The target is a TonB C-terminal domain-containing protein from Cytophagales.

Target sequence: MKKTALLLGIGLLACTAPALAQKTKVKVKTDGPAPETTEAPTEAAPAAPARPKAIPVAEYYEGGQDALMAFIAQELKYPIMARRNRIQGQCIVSFTLNTDGTMSGIKLVKNIGGGCGEEALRVVRLLKFKKPDYAILTSLPVTFKLPSPGQAAATE

Starting minibinder: SIMERAIAHNDQVLEWLGQVEDERETTAFFGQQTAHAHTINEMAGVLHRAGAPGARERLEELVAREEREFQELKASAAAIRERQRRRNNQ

A model of the two together, with the target as the first chain:
């Protein structure tokens, strides 16, 4: 349908119209969804651009983020169905690291199917962290990538 | 409380992250969720140290920033999808 209220003529012609009678032309329409307007932030520029990239719990893992990722890669077992169907990608697991070193609220946030989510959860539950002074919220990527085709070590 | 607001926002970001299918969008939203988690953990540290003066105002500022940046990233992702859709229709 057309904009019948296009004649917002009332808006302008309502018009004892001294200074603003000229507004007739602009108010094209008002219904659009609010563009989630991405105005450049004005005052946060110095701080906002440098976003932290380290996984929050990495500093509580002995050996840091490199050791954390290496342990996950070492323990990860590619599910047979995911391998057969060439499912690759990242699962994402979230949890809270408690002050006693335990993890709570372990949740599979993103699954890629083929049993990868279940394997990601299994490996995350193997992790052991130092005890923080206060609870630490975190998410952790678990990456499933198939070996290159030239990997001749086809053990199966 | 302001901490509850931050946690609720984190839950919203996690739910969104679980729905995203594009790999590049997943990477971007994961990065933003990681930044938000760092903000929540900073807030927890402030509260753990018995709430220094001005702590409430700082917590408000941190959460508002993360909420704003999330909406900005969603809008940017939507704009990219729209340009892709128009190209694909030609």
């Amino acid at each position: 349908m057309k904009k019948t209220a296009l004649l917002l003529g009332i808006g302008l012609l309502a018009c004892t119209a001294p200074a603003l009678a000229q507004k007739t032309k602009v108010k094209v329409k008002t219904d659009g969804p609010a563009p989630e307007t991405t105005e450049a932030p004005t005052e946060a520029a110095p701080a906002a651009p440098a976003r932290p990239k380290a996984i929050p719990v990495a500093e509580y893992y002995e050996g840091g983020q490199d050791a954390l990722m290496a342990f996950i890669a070492q323990e990860l077992k590619y599910p047979i169905m995911a391998r057969r169907n060439r499912i690759q990608g990242q699962c994402i697991v979230s949890f809270t690291l408690n002050t006693d070193g335990t993890m709570s609220g372990i949740k599979l946030v993103k699954n890629i199917g083929g049993g990868c989510g279940e394997e990601a959860l299994r490996v995350v539950r193997l992790l052991k962290f130092k005890k923080p002074d206060y609870a630490i919220l975190t998410s952790l990527p678990v990456t499933f990538k198939l070996p290159s085709p030239g990997q001749a070590a086809a053990t199966e | 409380s302001i901490m509850e607001r931050a946690i609720a926002h984190n839950d919203q970001v996690l739910e969104w992250l679980g729905q995203v299918e594009d790999e590049r969008e997943t990477t971007a939203f994961f990065g933003q969720q990681t930044a938000h988690a760092h903000t929540i953990n900073e807030m927890a540290g402030v509260l753990h140290r018995a709430g220094a003066p001005g702590a409430r105002e700082r917590l408000e500022e941190l959460v508002a920033r993360e909420e704003r940046e999330f909406q900005e990233l969603k809008a940017s992702a939507a704009a990219i999808r729209e340009r892709q859709r128009r190209r694909n229709n030609q």

All structures and binding outcomes here are computed predictions, not measurements.

## Design 1

Introduced into the starting binder, N to H at position 10, Q to H at 32 and N to Q at 41 are a predicted setback for binding. The binder's N41 packs against target I136 and hydrogen bonds to the backbone of target L137, whereas the longer Q41 only grazes the surface. That lost bond is a likely cause, since binder position 10 keeps its contact and 32 has none to lose. The starting sequence remains the incumbent, the best design so far.

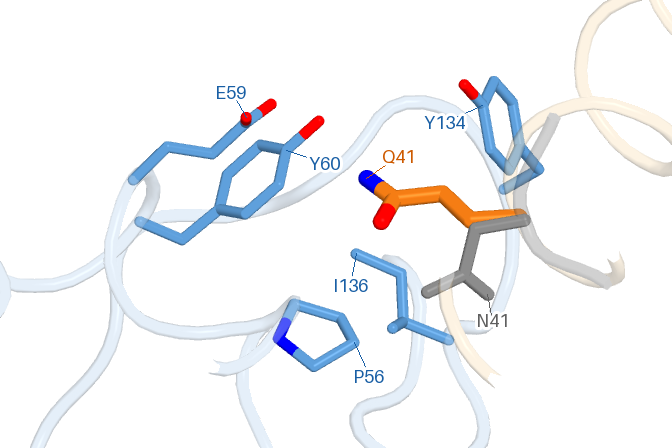
N to Q at position 41 near target Y134 and I136, with the old side chain gray, the new one orange and target residues blue. Here and below, any dashes link polar atoms that lie close in one sampled model; some don't hold up in repeat predictions, and the text doesn't count them.

## Design 2

What F to L at position 30 and H to M at 38 produce is weaker predicted binding. The binder's L30 keeps target I92 and P141 but loses S139. Binder M38 touches target P52, giving up the histidine's packing on P56 and its hydrogen bond to the A54 backbone. Either loss could be responsible.

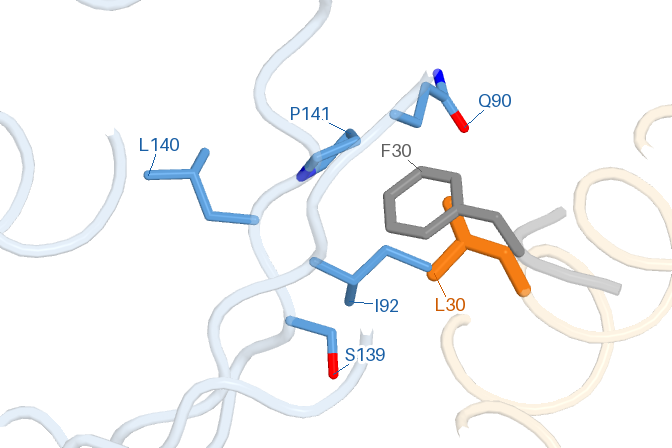
F to L at position 30, with target I92, S139 and P141.

## Design 3

Under F to N at position 30 and R to K at 68, predicted affinity barely moves, and the incumbent stays. The binder's N30 loses target P141 but keeps I92 and hydrogen bonds to S139. As the pose shifts, binder T26 and T27 reach target Q90, so new contacts may make up for the missing ring. Binder position 68 has no steady contact.

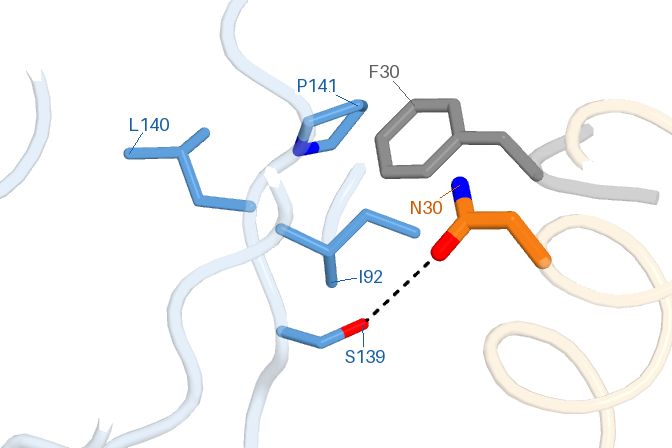
F to N at position 30, with target I92, S139 and P141.

## Design 4

Against the incumbent, G to A at position 18 and E to D at 66 are predicted to leave binding about the same. Binder position 18 only brushes target V109 and K110, with or without a methyl group. The binder's D66 forms a salt bridge with target R51, to no evident benefit, and neither substitution is kept.

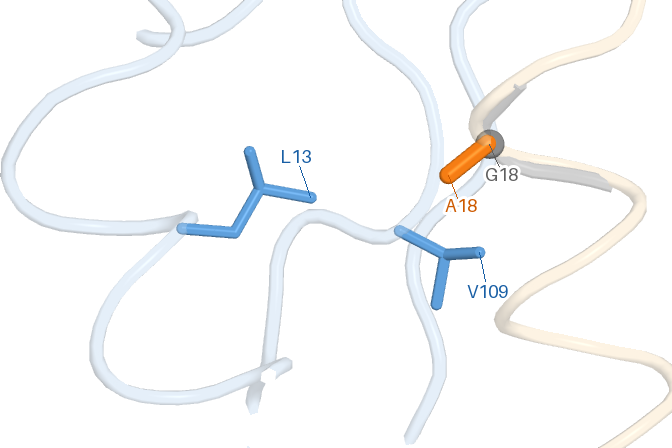
G to A at position 18, with target L13 and V109.

## Design 5

With E to R at position 4 and T to N at 34, the binder is expected to bind more strongly. Its T34 hardly reaches the target, but in the new, different pose N34 hydrogen bonds to the backbone of target K53 and A54 and packs against I55. An amide suits a loop with exposed backbone groups, making N34 the likelier contributor, as binder position 4 has no steady contact. Both substitutions enter the new incumbent.

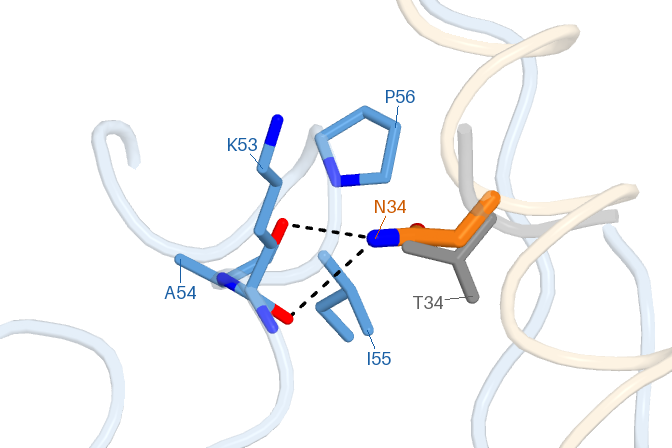
T to N at position 34, with target K53, A54, I55 and P56.

## Design 6

Under N to Q at position 41, E to A at 82 and N to D at 88, predicted affinity goes down. The binder's Q41 again loses the bond to the target's L137 backbone, and binder I40 comes away from L137 too. Binder positions 82 and 88 make no steady contact, which suggests that glutamine is one methylene too long here.

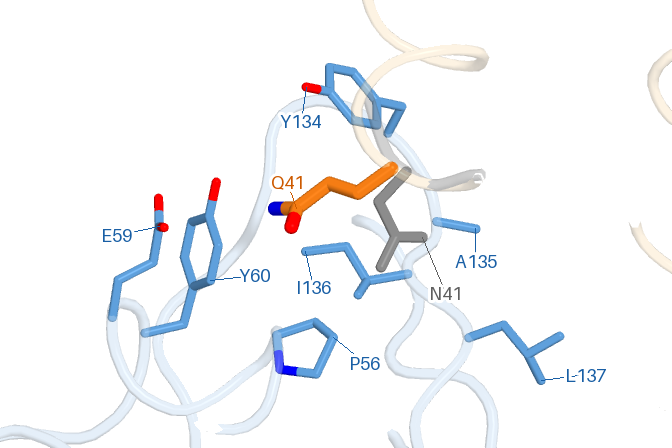
N to Q at position 41, with target Y134, I136 and L137.

## Design 7

Introduced together, R to N at position 49, E to Q at 69 and R to A at 81 are a large predicted improvement. None of these binder positions steadily touches the target before or after. The pose shifts and binder L17 regains packing on target V109, but the contacts do not explain a gain this large. All three substitutions are carried forward in the new incumbent.

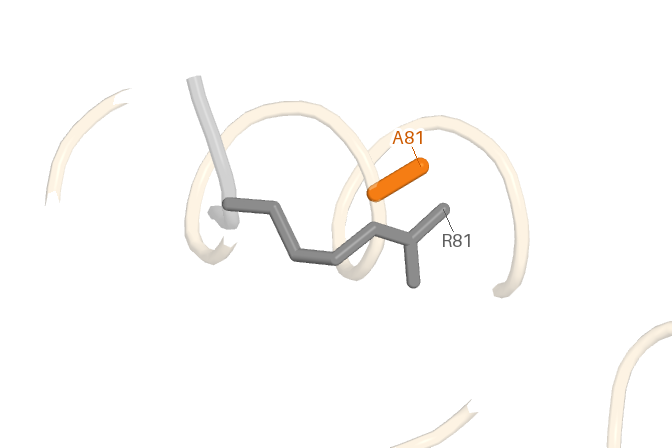
R to A at position 81, with no target residue close enough to draw.

## Design 8

What L to M at position 17, T to S at 27 and A to I at 37 produce is essentially unaltered predicted binding. The binder's M17 covers target I92 and V109 as leucine does. Binder S27 hydrogen bonds to target Q90, and binder I37 packs against target P56, T138 and S139. Elsewhere, target K110 gains a salt bridge from binder E23 but loses a hydrogen bond from binder V20. Gains and losses may cancel, and the incumbent stands.

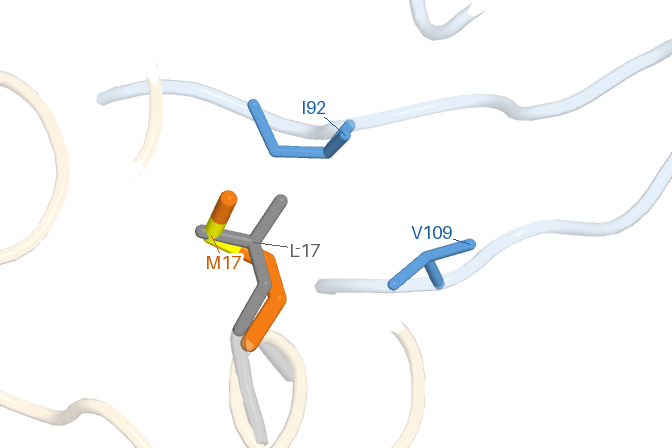
L to M at position 17, with target I92 and V109.

## Design 9

Under L to V at position 14 and Q to L at 33, computed affinity stays about level, leaving the incumbent in place. The binder's V14 still packs against target V109 and adds S94. Binder L33 cannot make the glutamine's hydrogen bond to target S139, so that bond appears dispensable in this setting.

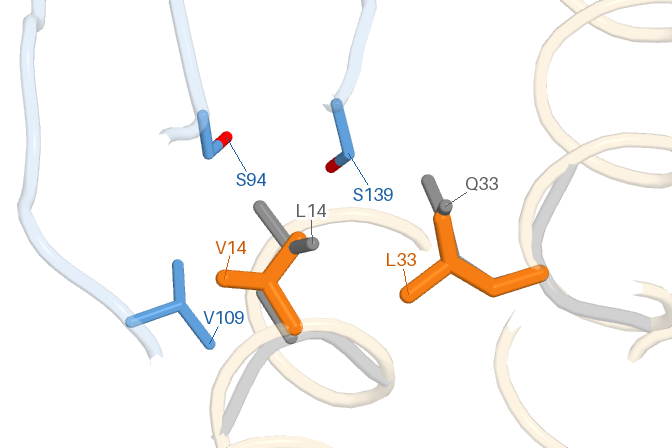
L to V at position 14 and Q to L at 33, with target S94, V109 and S139.

## Design 10

Against the incumbent, L to K at position 17, E to M at 21 and F to L at 30 are predicted to make a far poorer binder. No reliable complex emerges. The incumbent's L17 and F30 share target I92, so placing a charge at one and shrinking the other plausibly undermines this hydrophobic patch.

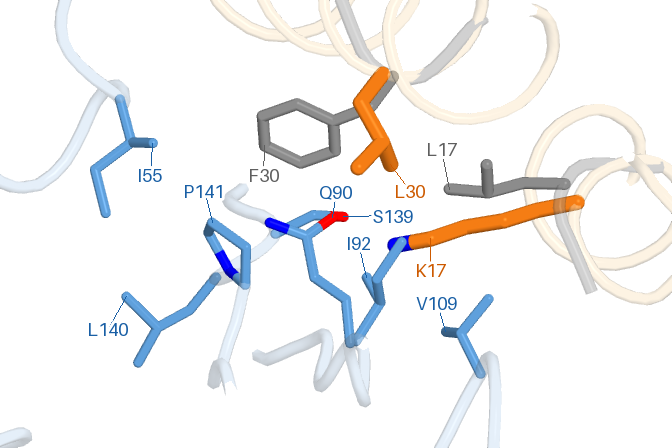
F to L at position 30 and L to K at 17, laid onto the earlier pose beside target I92, V109 and P141.

## Design 11

With L to A at position 17, G to R at 18 and N to D at 41, the binder is expected to bind far less strongly. Its placement is too uncertain to read contacts from. Alanine is probably too small to cover target I92 and V109, and aspartate lacks the amide hydrogen that the incumbent's N41 may donate to the target's L137 backbone.

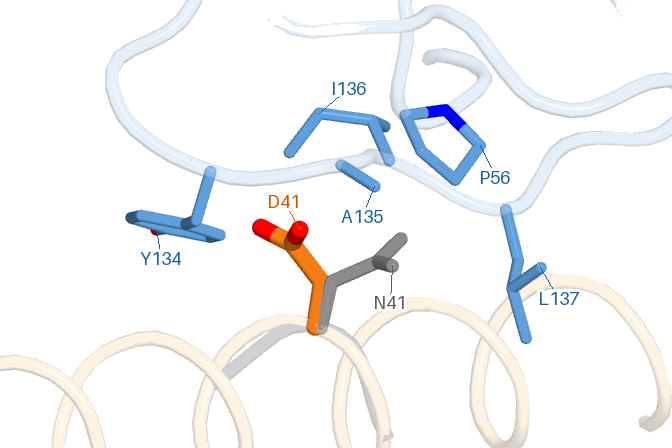
N to D at position 41, laid onto the earlier pose beside target I136 and L137.

## Design 12

Under Q to K at position 33, N to Y at 41 and A to V at 44, predicted affinity falls steeply. The binder finds no convincing pose. A bulky tyrosine may not fit where the incumbent's N41 meets target I136 and L137, though the substitutions facing target S139 and Y134 could also contribute.

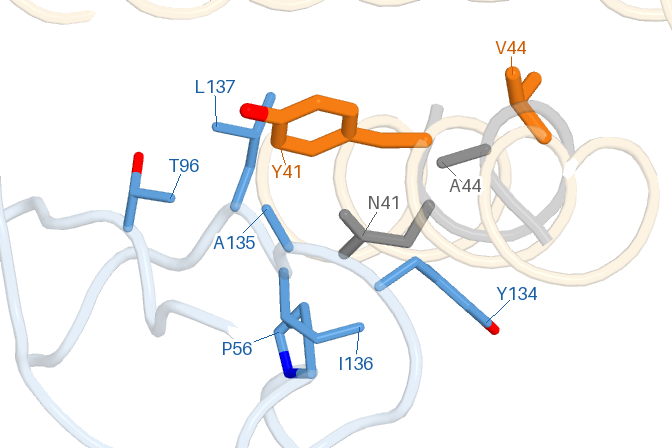
N to Y at position 41 and A to V at 44, laid onto the earlier pose beside target Y134, I136 and L137.

## Design 13

Introduced into the incumbent, L to K at position 14, E to R at 23 and F to M at 30 are a predicted setback. The binder's K14 brings a charge against hydrophobic target V109, while its R23 makes no steady contact. Binder M30 trades target I55 for L140, and binder N34 loses its bond to target A54. A looser hold on that loop may add to the cost of the lysine.

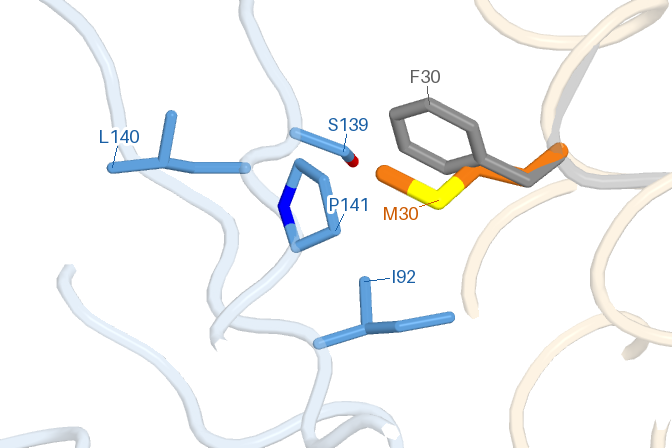
F to M at position 30, with target I92, S139, L140 and P141.

## Design 14

What L to I at position 17, A to R at 44 and G to R at 45 produce is little change in predicted binding. The binder's I17 keeps target I92 but loses V109. Both arginines lie against target Y134, and binder R44 also hydrogen bonds to the target's A135 backbone. This edge evidently has room for long side chains, but the incumbent stays.

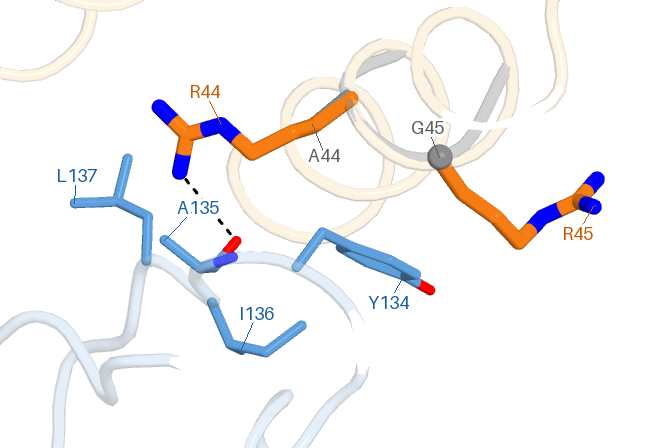
A to R at position 44 and G to R at 45, with target Y134 and A135.

## Design 15

Under E to M at position 21, E to D at 23 and Q to E at 33, modelled affinity holds about steady, and nothing is adopted. The binder's E33 preserves the hydrogen bond to target S139, whose hydroxyl can partner either an amide or a carboxylate. Binder positions 21 and 23 touch the target faintly at most.

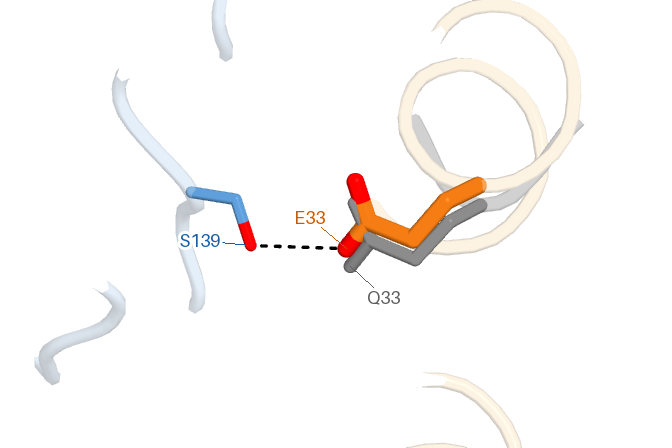
Q to E at position 33, with target S139.

## Design 16

Against the incumbent, L to R at position 17, N to D at 41 and G to S at 45 are predicted to make a much poorer binder. No dependable pose is found. Charges replace both the leucine on target I92 and V109 and the asparagine on target L137, so their effects cannot be separated.

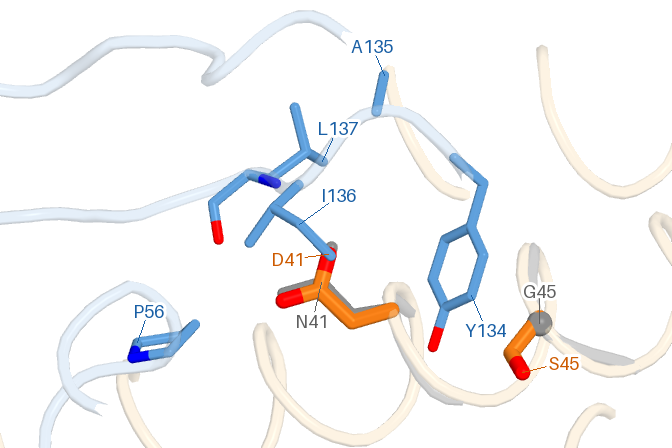
N to D at position 41 and G to S at 45, laid onto the earlier pose beside target Y134, I136 and L137.

## Design 17

With L to I at position 17, N to A at 34 and I to Y at 40, the binder is expected to bind much less strongly. Its A34 loses the backbone bonds to target K53 and A54, and its Q33 lets go of target S139. Binder Y40 still packs against target L137, and binder I17, again touching only target I92, is tolerated in design 14. Losing the amide at 34 is therefore the leading suspect.

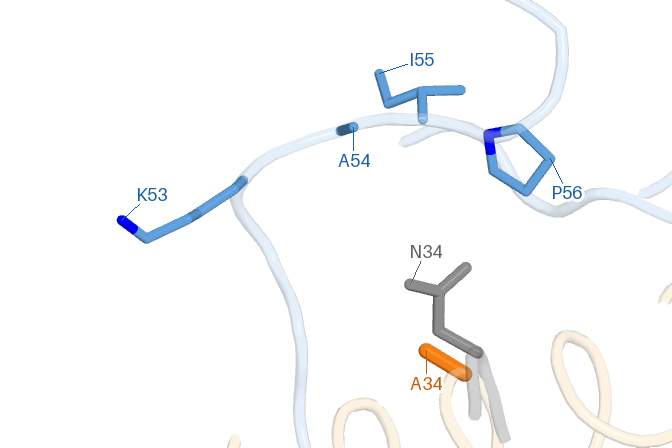
N to A at position 34, with target K53, A54, I55 and P56.

## What the predictions favor

Design 7 is the best overall, with far stronger predicted binding than the start. It carries R4, N34, N49, Q69 and A81.

Final sequence: SIMRRAIAHNDQVLEWLGQVEDERETTAFFGQQNAHAHTINEMAGVLHNAGAPGARERLEELVAREERQFQELKASAAAIAERQRRRNNQ

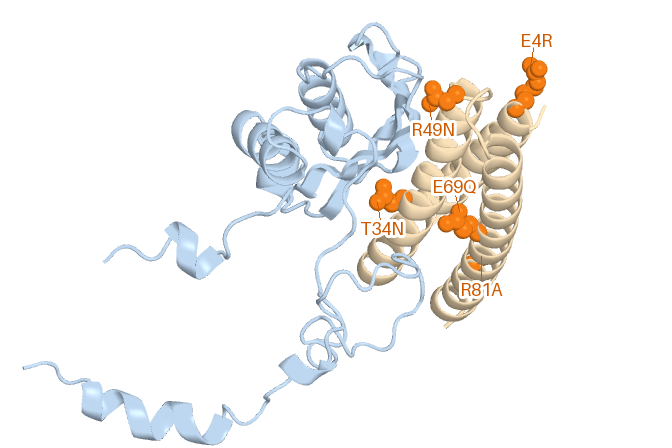
The final complex, with the target pale blue, the binder pale orange and side chains that differ from the start as orange spheres.

The predictions favor short amides facing the target's backbone: binder N34 at target K53 and A54, and binder N41 at target L137. Every design replacing either fares worse, though always alongside other substitutions. Binder H38 adds another bond to target A54.

They also favor hydrophobic cover for target I92 and V109: leucine, methionine or isoleucine at binder position 17, and leucine or valine at 14. At binder position 30, phenylalanine spans target I55, I92, S139 and P141, and only the asparagine design holds level without it. Binder I40 on target L137, and binder A44 and H48 on target Y134, extend the interface.

The substitutions to avoid are positive charges at binder positions 14 and 17, alanine at 17 or 34, and glutamine, aspartate or tyrosine at 41. Binder position 33 is more forgiving, and extra peripheral contacts bring no clear predicted gain.